Engineer: The target is a DUF4352 domain-containing protein from Traorella: MDLIKIRKNKTQLHLLCKDHIPNFAMKNEFQTITFSLKINRLEIHEDEYFGYVIEEGGAFLCIDLTIKNLTGEILSFSRSDFLISYDRDGPFDAEEYFGADNQFNDLLVIQPFESVNGKYVYTISKSAKKIAFKYYESYDDQHMKEYRLRYVISQ

The starting minibinder is: SEYGPPLLDADGNVTAVPVPNDDDNATDADVEEILRAIDAFNATGERSREAARRYFDDFMRDFYRRRQ

Folding the sequences together gives this model.
Amino acid sequence: MDLIKIRKNKTQLHLLCKDHIPNFAMKNEFQTITFSLKINRLEIHEDEYFGYVIEEGGAFLCIDLTIKNLTGEILSFSRSDFLISYDRDGPFDAEEYFGADNQFNDLLVIQPFESVNGKYVYTISKSAKKIAFKYYESYDDQHMKEYRLRYVISQ
Amino acid sequence: SEYGPPLLDADGNVTAVPVPNDDDNATDADVEEILRAIDAFNATGERSREAARRYFDDFMRDFYRRRQ
């Protein structure tokens, strides 16, 4: 791995890192200050999913992922922390827990340095062709960083 | 490799292909070309993660080279 050697102030460091990292780096994972997240699989169900009925024209997008707590403290996430946009719509929260196989509960608690694997379920259009999985990390009162994983999906 | 591999379902079919995080300007034609590549790979009957990764590493390299 080639490291970027930076001699400039903090603002120019940020710009150089953004400009140096190729936009075509297509990833299934990202790492924040406190956790890493990897998407393992996406599945789409167009009819009924574990007894939960889908509105006409909709589909469930099931995202199988692994989250690792990188800290020595307990981390918690709600189903609203990981968002999906599709095509020109969104972002939307994950569906409430309804007992789908390996579905995360509405509140997810991860012990220090532990990894967990599970699914979040989202409702999308059955005609959707693009999705973006998003997470927002807040730094202070006015600043947050967006982490994004983008896909072309086949239905 | 610098490209993330495609995502497969439980049956081994490719269901998602990662694209650049900041590519908000992909045209409908760009998306359709990627969808055709997915259909083409799935039509081969290959169900191996390794084969899918190799196919899409080659495809995406050529695809983005042509866009520049």
């Amino acid at each position: 791995m080639d490291l970027i050697k930076i001699r400039k102030n903090k603002t120019q460091l940020h710009l150089l890192c953004k400009d140096h990292i190729p936009n075509f780096a297509m990833k299934n994972e990202f790492q924040t200050i406190t956790f890493s997240l990897k998407i393992n699989r996406l599945e789409i169900h167009e009819d009924e999913y574990f007894g939960y009925v889908i509105e006409e024209g909709g589909a469930f997008l099931c995202i199988d992922l692994t989250i690792k707590n990188l800290t020595g403290e307990i981390l918690s996430f709600s189903r609203s922390d990981f968002l999906i946009s599709y095509d020109r719509d969104g972002p939307f929260d994950a569906e409430e827990y309804f007992g789908a196989d390996n579905q995360f509960n509405d509140l997810l608690v991860i012990q220090p340095f532990e990894s967990v694997n599970g699914k979040y379920v989202y409702t999308i259009s059955k005609s959707a062709k693009k999705i973006a999985f998003k997470y927002y990390e807040s730094y202070d009162d006015q600043h947050m960083k967006e982490y994004r994983l983008r896909y072309v999906i086949s239905q | 490799s610098e490209y993330g591999p495609p995502l497969l379902d439980a049956d081994g079919n490719v269901t998602a292909v990662p694209v650049p995080n900041d590519d908000d300007n992909a045209t409908d034609a760009d998306v359709e070309e990627i969808l055709r590549a997915i259909d083409a790979f799935n039509a081969t009957g290959e169900r191996s993660r390794e084969a899918a990764r190799r196919y899409f590493d080659d495809f995406m390299r050529d695809f983005y080279r042509r866009r520049q």

Analyst: Every structure and effect here is a computed prediction, not a measurement.

Engineer: What do the binder changes Tyr3Asn, in a loop, and Pro18Phe, in the strand, do?

Analyst: They are predicted to weaken binding, so the starting design remains the current lead. Position 3 leaves target Phe24 and Met26, while position 18 keeps target Tyr151 but trades Met26 for Lys27 and Leu149. Binder Pro20 also leaves Met26, so uncovering that greasy side chain may be the cost.

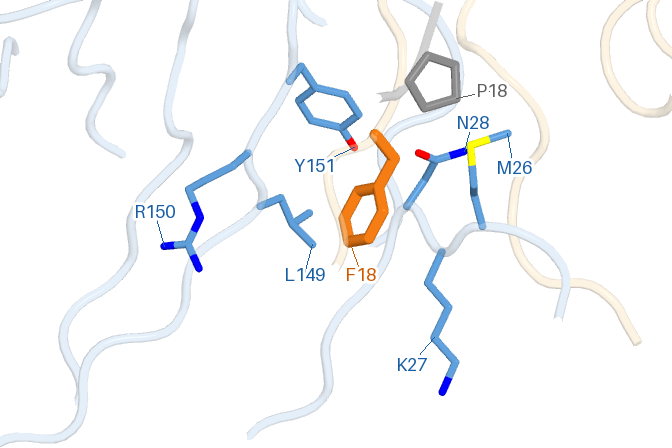
Pro18Phe near target Met26, Lys27 and Tyr151, with the old side chain gray, the new one orange and target residues blue. Throughout, dashed lines are the polar contacts of just the one model drawn; the text follows the consensus of the predictions, so the two can differ.

Engineer: What about Asp22Glu, in the loop after the strand?

Analyst: It ranks about the same and is dropped. Aspartate grazes target Asn23, Arg148 and Arg150, while the longer glutamate finds no lasting partner. Binder Asn21 loses a hydrogen bond to the target's Arg148 backbone.

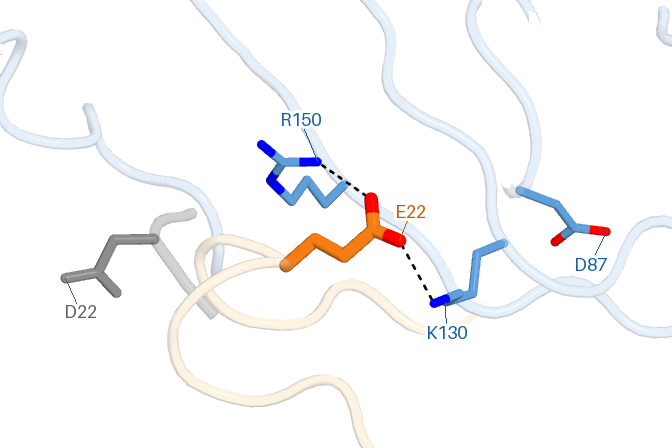
Asp22Glu near target Lys130 and Arg150, with the old binder overlaid on the new pose.

Engineer: And Val19Ile, just past the strand, with Asn42Arg in the first helix?

Analyst: The pair is predicted to strengthen binding and gives a new lead. Ile19 keeps valine's backbone hydrogen bond to target Arg150 and its packing against Arg150 and Tyr151, and now reaches Val152 too. Arg42 hydrogen-bonds to target Ser154, where the shorter asparagine had no stable contact. Binder Leu8 also gains a backbone bond with target Leu42.

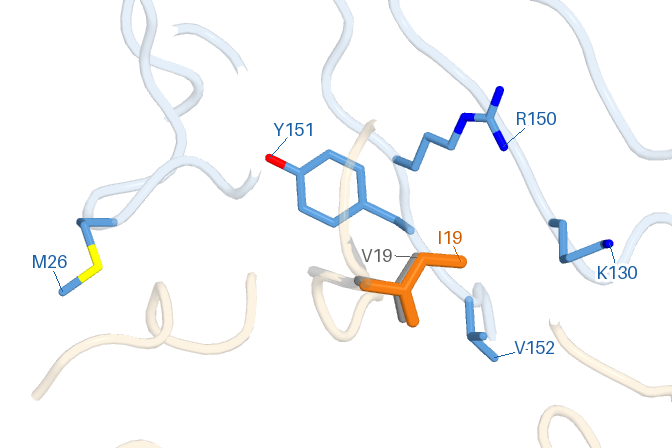
Val19Ile beside target Arg150, Tyr151 and Val152.

Engineer: What if that helix position then takes Arg42Tyr?

Analyst: That is a poorer predicted binder, so Arg42 stays. Tyrosine loses the hydrogen bonds to target Ser154 and replaces them with nothing, suggesting that a long, flexible donor suits this spot.

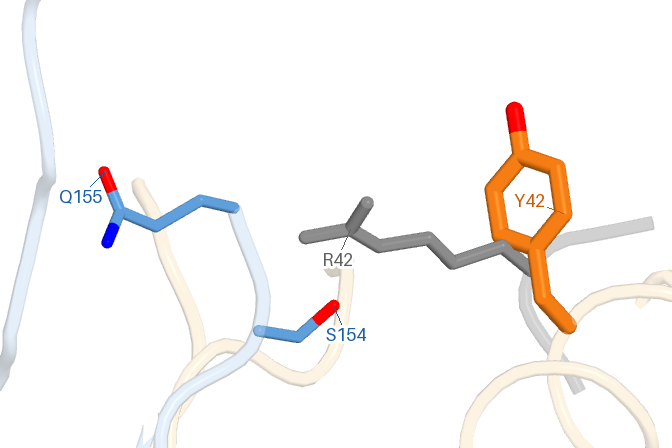
Arg42Tyr near target Ser154 and Gln155.

Engineer: How does Leu7Lys fare in the opening loop?

Analyst: It is predicted to bind far more weakly. Leucine nestles among target Asn28, Ile39, Leu42 and Tyr151. Lysine occupies the same place and even hydrogen-bonds to the Ile39 backbone, but binder residues 8 to 10 lose their backbone bonds to target Arg41, Leu42 and Glu43. A charge in this largely nonpolar patch probably unsettles the loop.

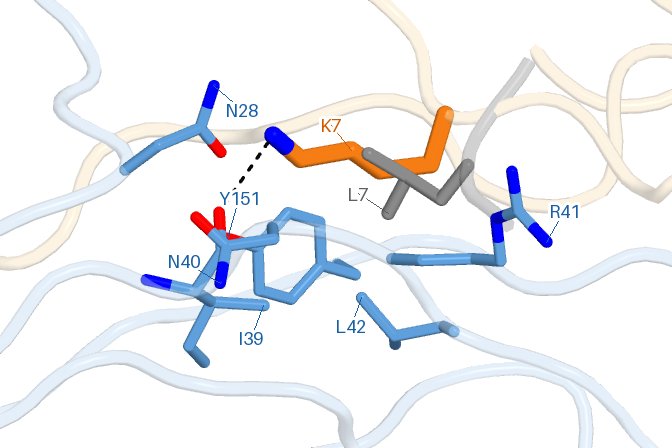
Leu7Lys among target Asn28, Ile39, Leu42 and Tyr151.

Engineer: What does Pro18Tyr do alone?

Analyst: Predicted binding is essentially unchanged, and proline stays. Tyrosine adds target Lys27 and Leu149 to the existing Tyr151 contact, while binder Gly4 loses its backbone bond with target Met26. The gains and losses may cancel.

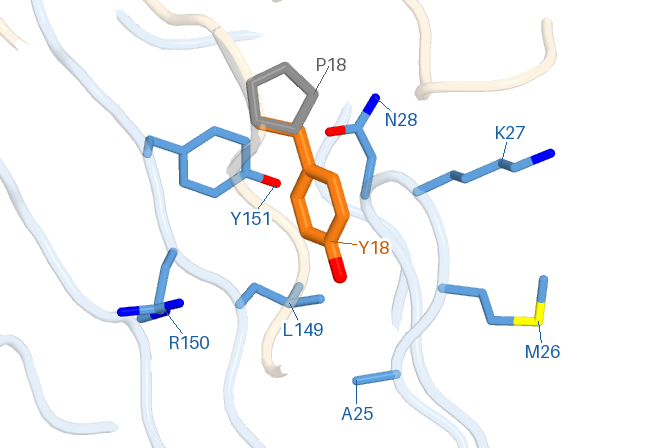
Pro18Tyr near target Lys27, Leu149 and Tyr151.

Engineer: And Pro20Arg, in the adjoining loop?

Analyst: It ranks better and becomes the current lead. Proline only brushes target Arg150, whereas arginine lies against target Met26. Its long hydrocarbon stem plausibly makes a good partner for methionine.

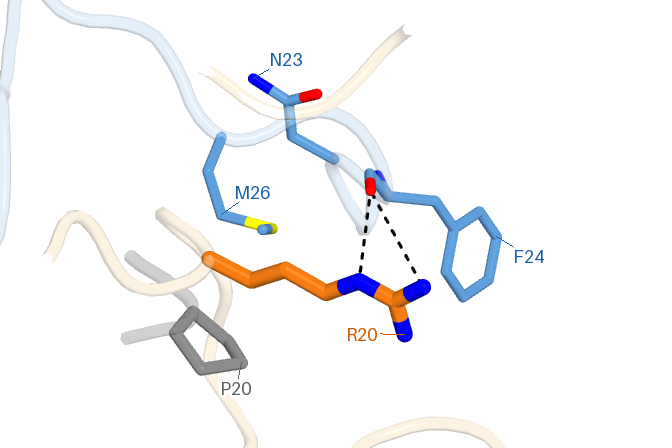
Pro20Arg near target Phe24 and Met26.

Engineer: What comes of combining Leu7Ile, Ala26Ile and Val31Phe?

Analyst: The design ranks far worse. Ile7 trades target Ile39 for Arg41, and binder Leu8 loses its backbone bond with target Leu42. In the first helix, Phe31 keeps target Lys130 and Val152 but loses Lys129, while loop residue Ile26 has no firm contact. A shape mismatch at 7 or 31 seems likely, though this round cannot separate them.

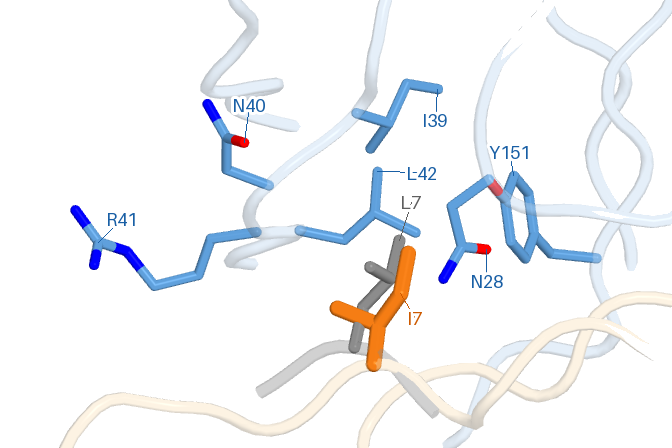
Leu7Ile among target Ile39, Arg41, Leu42 and Tyr151.

Engineer: How about Pro5Ser, Thr15Val and Asn21Pro?

Analyst: They leave the ranking about level and are not kept. Ser5 preserves the backbone bond to target Asn28. Valine lacks threonine's hydroxyl, and strand position 15 gives up its bond and packing with target Leu42 to touch Ile44. Pro21 bonds through its backbone to target Arg148 and Arg150, but binder Asp9 and Ala10 lose their bonds to the target.

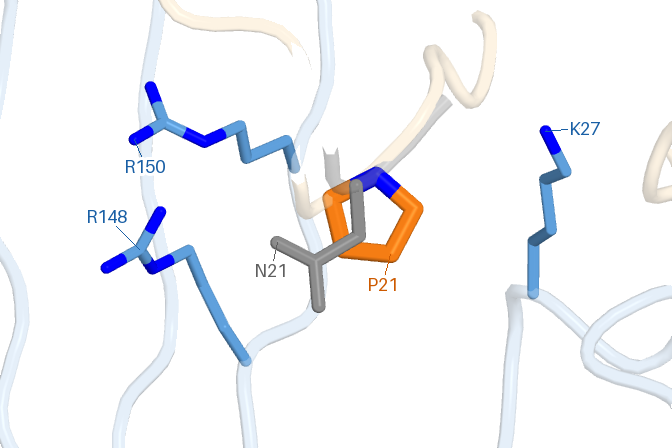
Asn21Pro beside target Arg148 and Arg150.

Engineer: And Thr15Leu, Asn21Asp and Ala26Leu?

Analyst: Predicted binding again hardly moves, so the lead stands. Leu15 touches target Leu42 and Ile44, Asp21 makes backbone bonds to target Arg148 and Arg150, and Leu26 only skims the surface. Losing the hydrogen bonds from Thr15's hydroxyl and binder residues 8 to 10 may offset those gains.

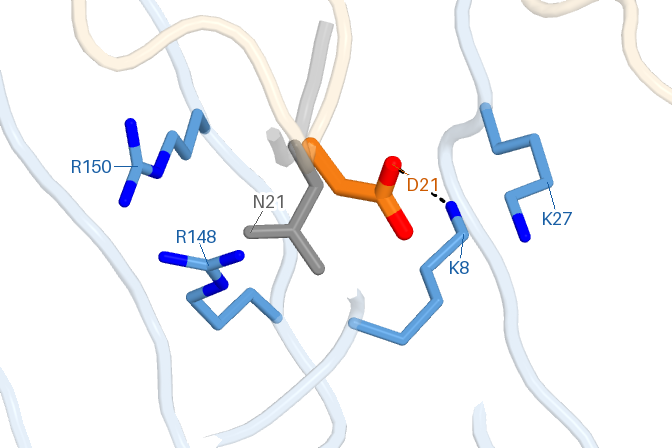
Asn21Asp near target Arg148 and Arg150, with the old binder overlaid on the new pose.

Engineer: What happens with Ala10Phe, Val17Tyr and Asp39Thr?

Analyst: They make a much poorer predicted binder, and the contacts don't show why. Phe10 keeps its backbone bond to target Glu43 and adds packing against Arg41, Glu43 and Lys119. Tyr17 keeps the strand's bond with target Val152, and Thr39, in the first helix, just grazes target Ser154.

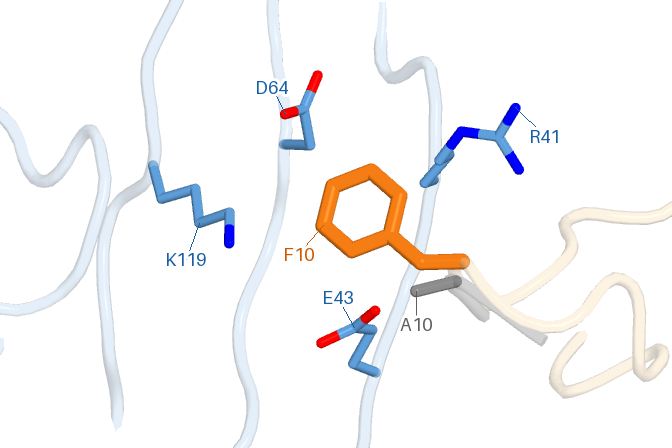
Ala10Phe near target Arg41, Glu43 and Lys119.

Engineer: What about Ala16Arg, Ile19Glu and Ala26Gly?

Analyst: They are predicted to weaken binding greatly. The binder sits differently, with none of the new residues holding the target. Ala16 had rested on target Leu42 and Tyr151, and Ile19 on target Arg150 through Val152. Charged side chains probably suit that close packing badly, although glycine could also loosen its loop.

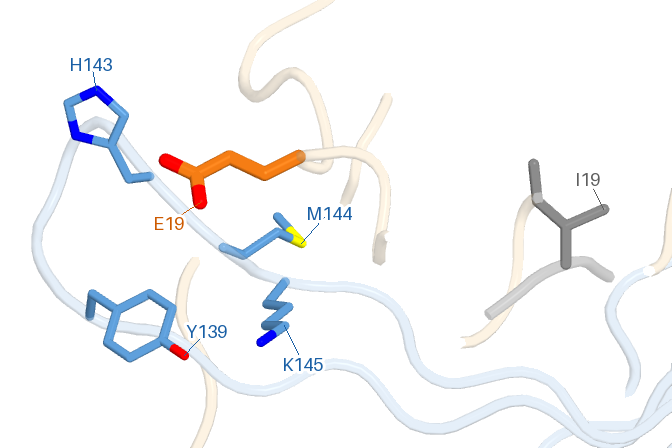
Ile19Glu with target Tyr139, His143, Met144 and Lys145, the old binder overlaid on the new pose.

Engineer: And Gly4Phe, Asp9Trp and Leu35Pro?

Analyst: This set ranks far worse too. Position 4 loses its backbone bond with target Met26, position 9 its bond to target Arg41, and binder Leu7 slips off target Asn28 and Ile39. Pro35 retains target Val152 but loses Lys129 and Ser154. Proline may distort the helix and the bulky rings may displace the loop, but no single cause is isolated.

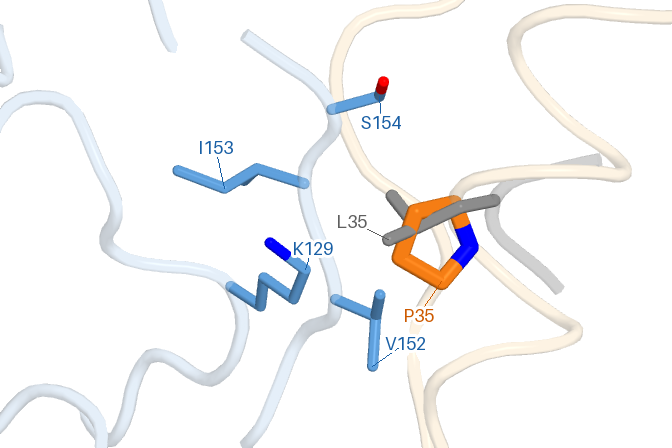
Leu35Pro near target Lys129, Val152 and Ser154.

Engineer: How do Thr15Met and Asp22Met compare with the current lead?

Analyst: They rank about even with it and are set aside. Met15 keeps the backbone bond with target Ser154 and touches Leu42 and Ile44, while Met22 has no persistent contact. Position 15 seems tolerant, perhaps because every variant preserves that backbone pairing.

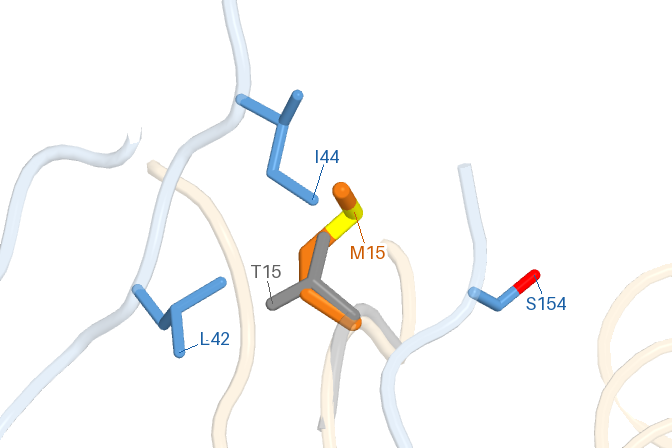
Thr15Met beside target Leu42, Ile44 and Ser154.

Engineer: What do the loop changes Asn21Pro, Asp22Tyr and Ala26Leu give?

Analyst: The design is predicted to bind more tightly, and all three carry forward. Where aspartate only brushed target Arg150, Tyr22 lies against target Arg148 and hydrogen-bonds to the Glu146 backbone. Pro21 also holds Arg148, while Leu26 has no regular partner. Tyrosine's ring and hydroxyl are a plausible explanation, since the other two changes appeared in level rounds, but it is never tried alone.

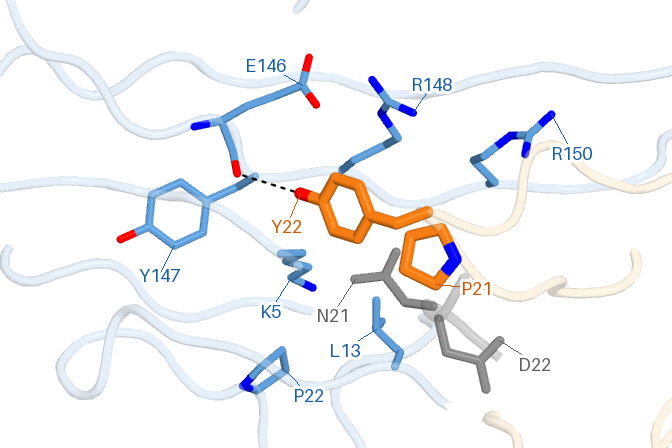
Asn21Pro and Asp22Tyr near target Glu146, Arg148 and Arg150.

Engineer: And Tyr3Asp?

Analyst: It makes little predicted difference, so tyrosine stays. In this lead, Tyr3 merely grazes target Lys27. Aspartate touches target Met26 instead, with no evident benefit.

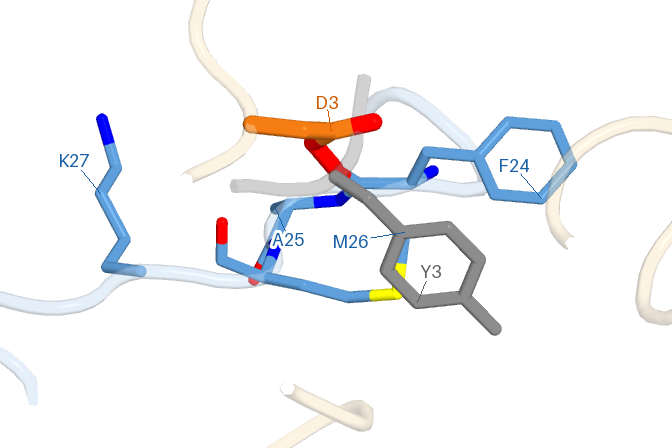
Tyr3Asp near target Met26 and Lys27.

Engineer: What about Val31Phe and Ile38Tyr in the first helix, with Arg67His in the second?

Analyst: That is a far poorer predicted binder. Phe31 again loses target Lys129, Tyr38 still touches target Ser154, and position 67 stays off the interface. Binder Arg42 trades its bonds to the backbone of target Ser154 and Gln155 for one to the serine side chain. The larger rings may shift the helix. Both rounds containing Val31Phe fare badly, though neither isolates it.

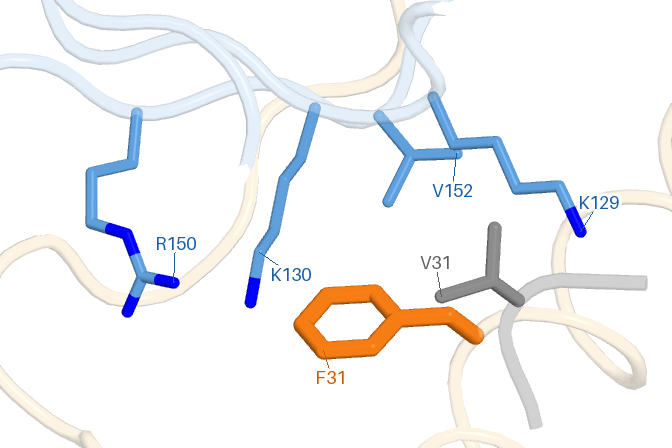
Val31Phe among target Lys129, Lys130 and Val152.

Engineer: How do Leu8Asp, Glu32Lys and Leu35Lys turn out?

Analyst: They rank about the same, leaving the lead in place. Asp8 keeps its backbone bond with target Leu42 and adds a salt bridge to Arg41, while Lys32 forfeits the bridge to target Lys129. Position 35 moves from target Lys129 and Val152 to Ser154 and Gln155. One charge pair may compensate for the other.

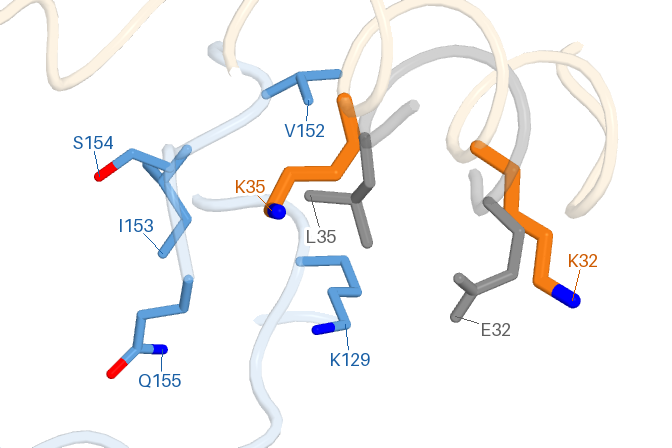
Leu35Lys and Glu32Lys near target Lys129, Ser154 and Gln155.

Engineer: Which design is best overall?

Analyst: The one carrying Val19Ile, Pro20Arg, Asn21Pro, Asp22Tyr, Ala26Leu and Asn42Arg. It ranks far better than the start, with a confidently predicted interface: SEYGPPLLDADGNVTAVPIRPYDDNLTDADVEEILRAIDAFRATGERSREAARRYFDDFMRDFYRRRQ

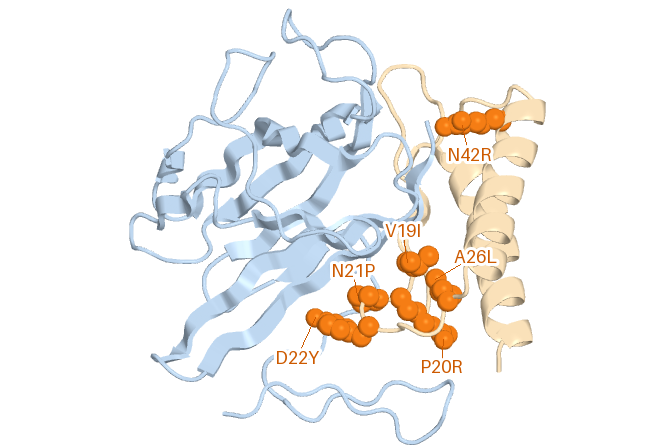
The final complex, with the target pale blue, the binder pale orange and changed side chains as orange spheres.

Engineer: So what does this target want from a binder?

Analyst: The predictions favor backbone pairing, with binder positions 15, 17 and 19 along target Ser154, Val152 and Arg150, and positions 8 to 10 along target Arg41 to Glu43. Fitted nonpolar side chains surround those bonds: Leu7 and Ala16 against target Leu42 and Tyr151, and Ile19, Val31, Ile34 and Leu35 over target Val152.

At the edges, they favor Arg42 as a donor to the target's chain end, and Pro21 with Tyr22 against target Arg148. Arg20 is favored too, although its contact with target Met26 does not persist in the final model. Position 15 accepts several side chains.

They disfavor lysine at 7 and tyrosine at 42. Combined changes also argue, less certainly, against charges at 16 and 19, a bulky ring at 31 and proline within the first helix.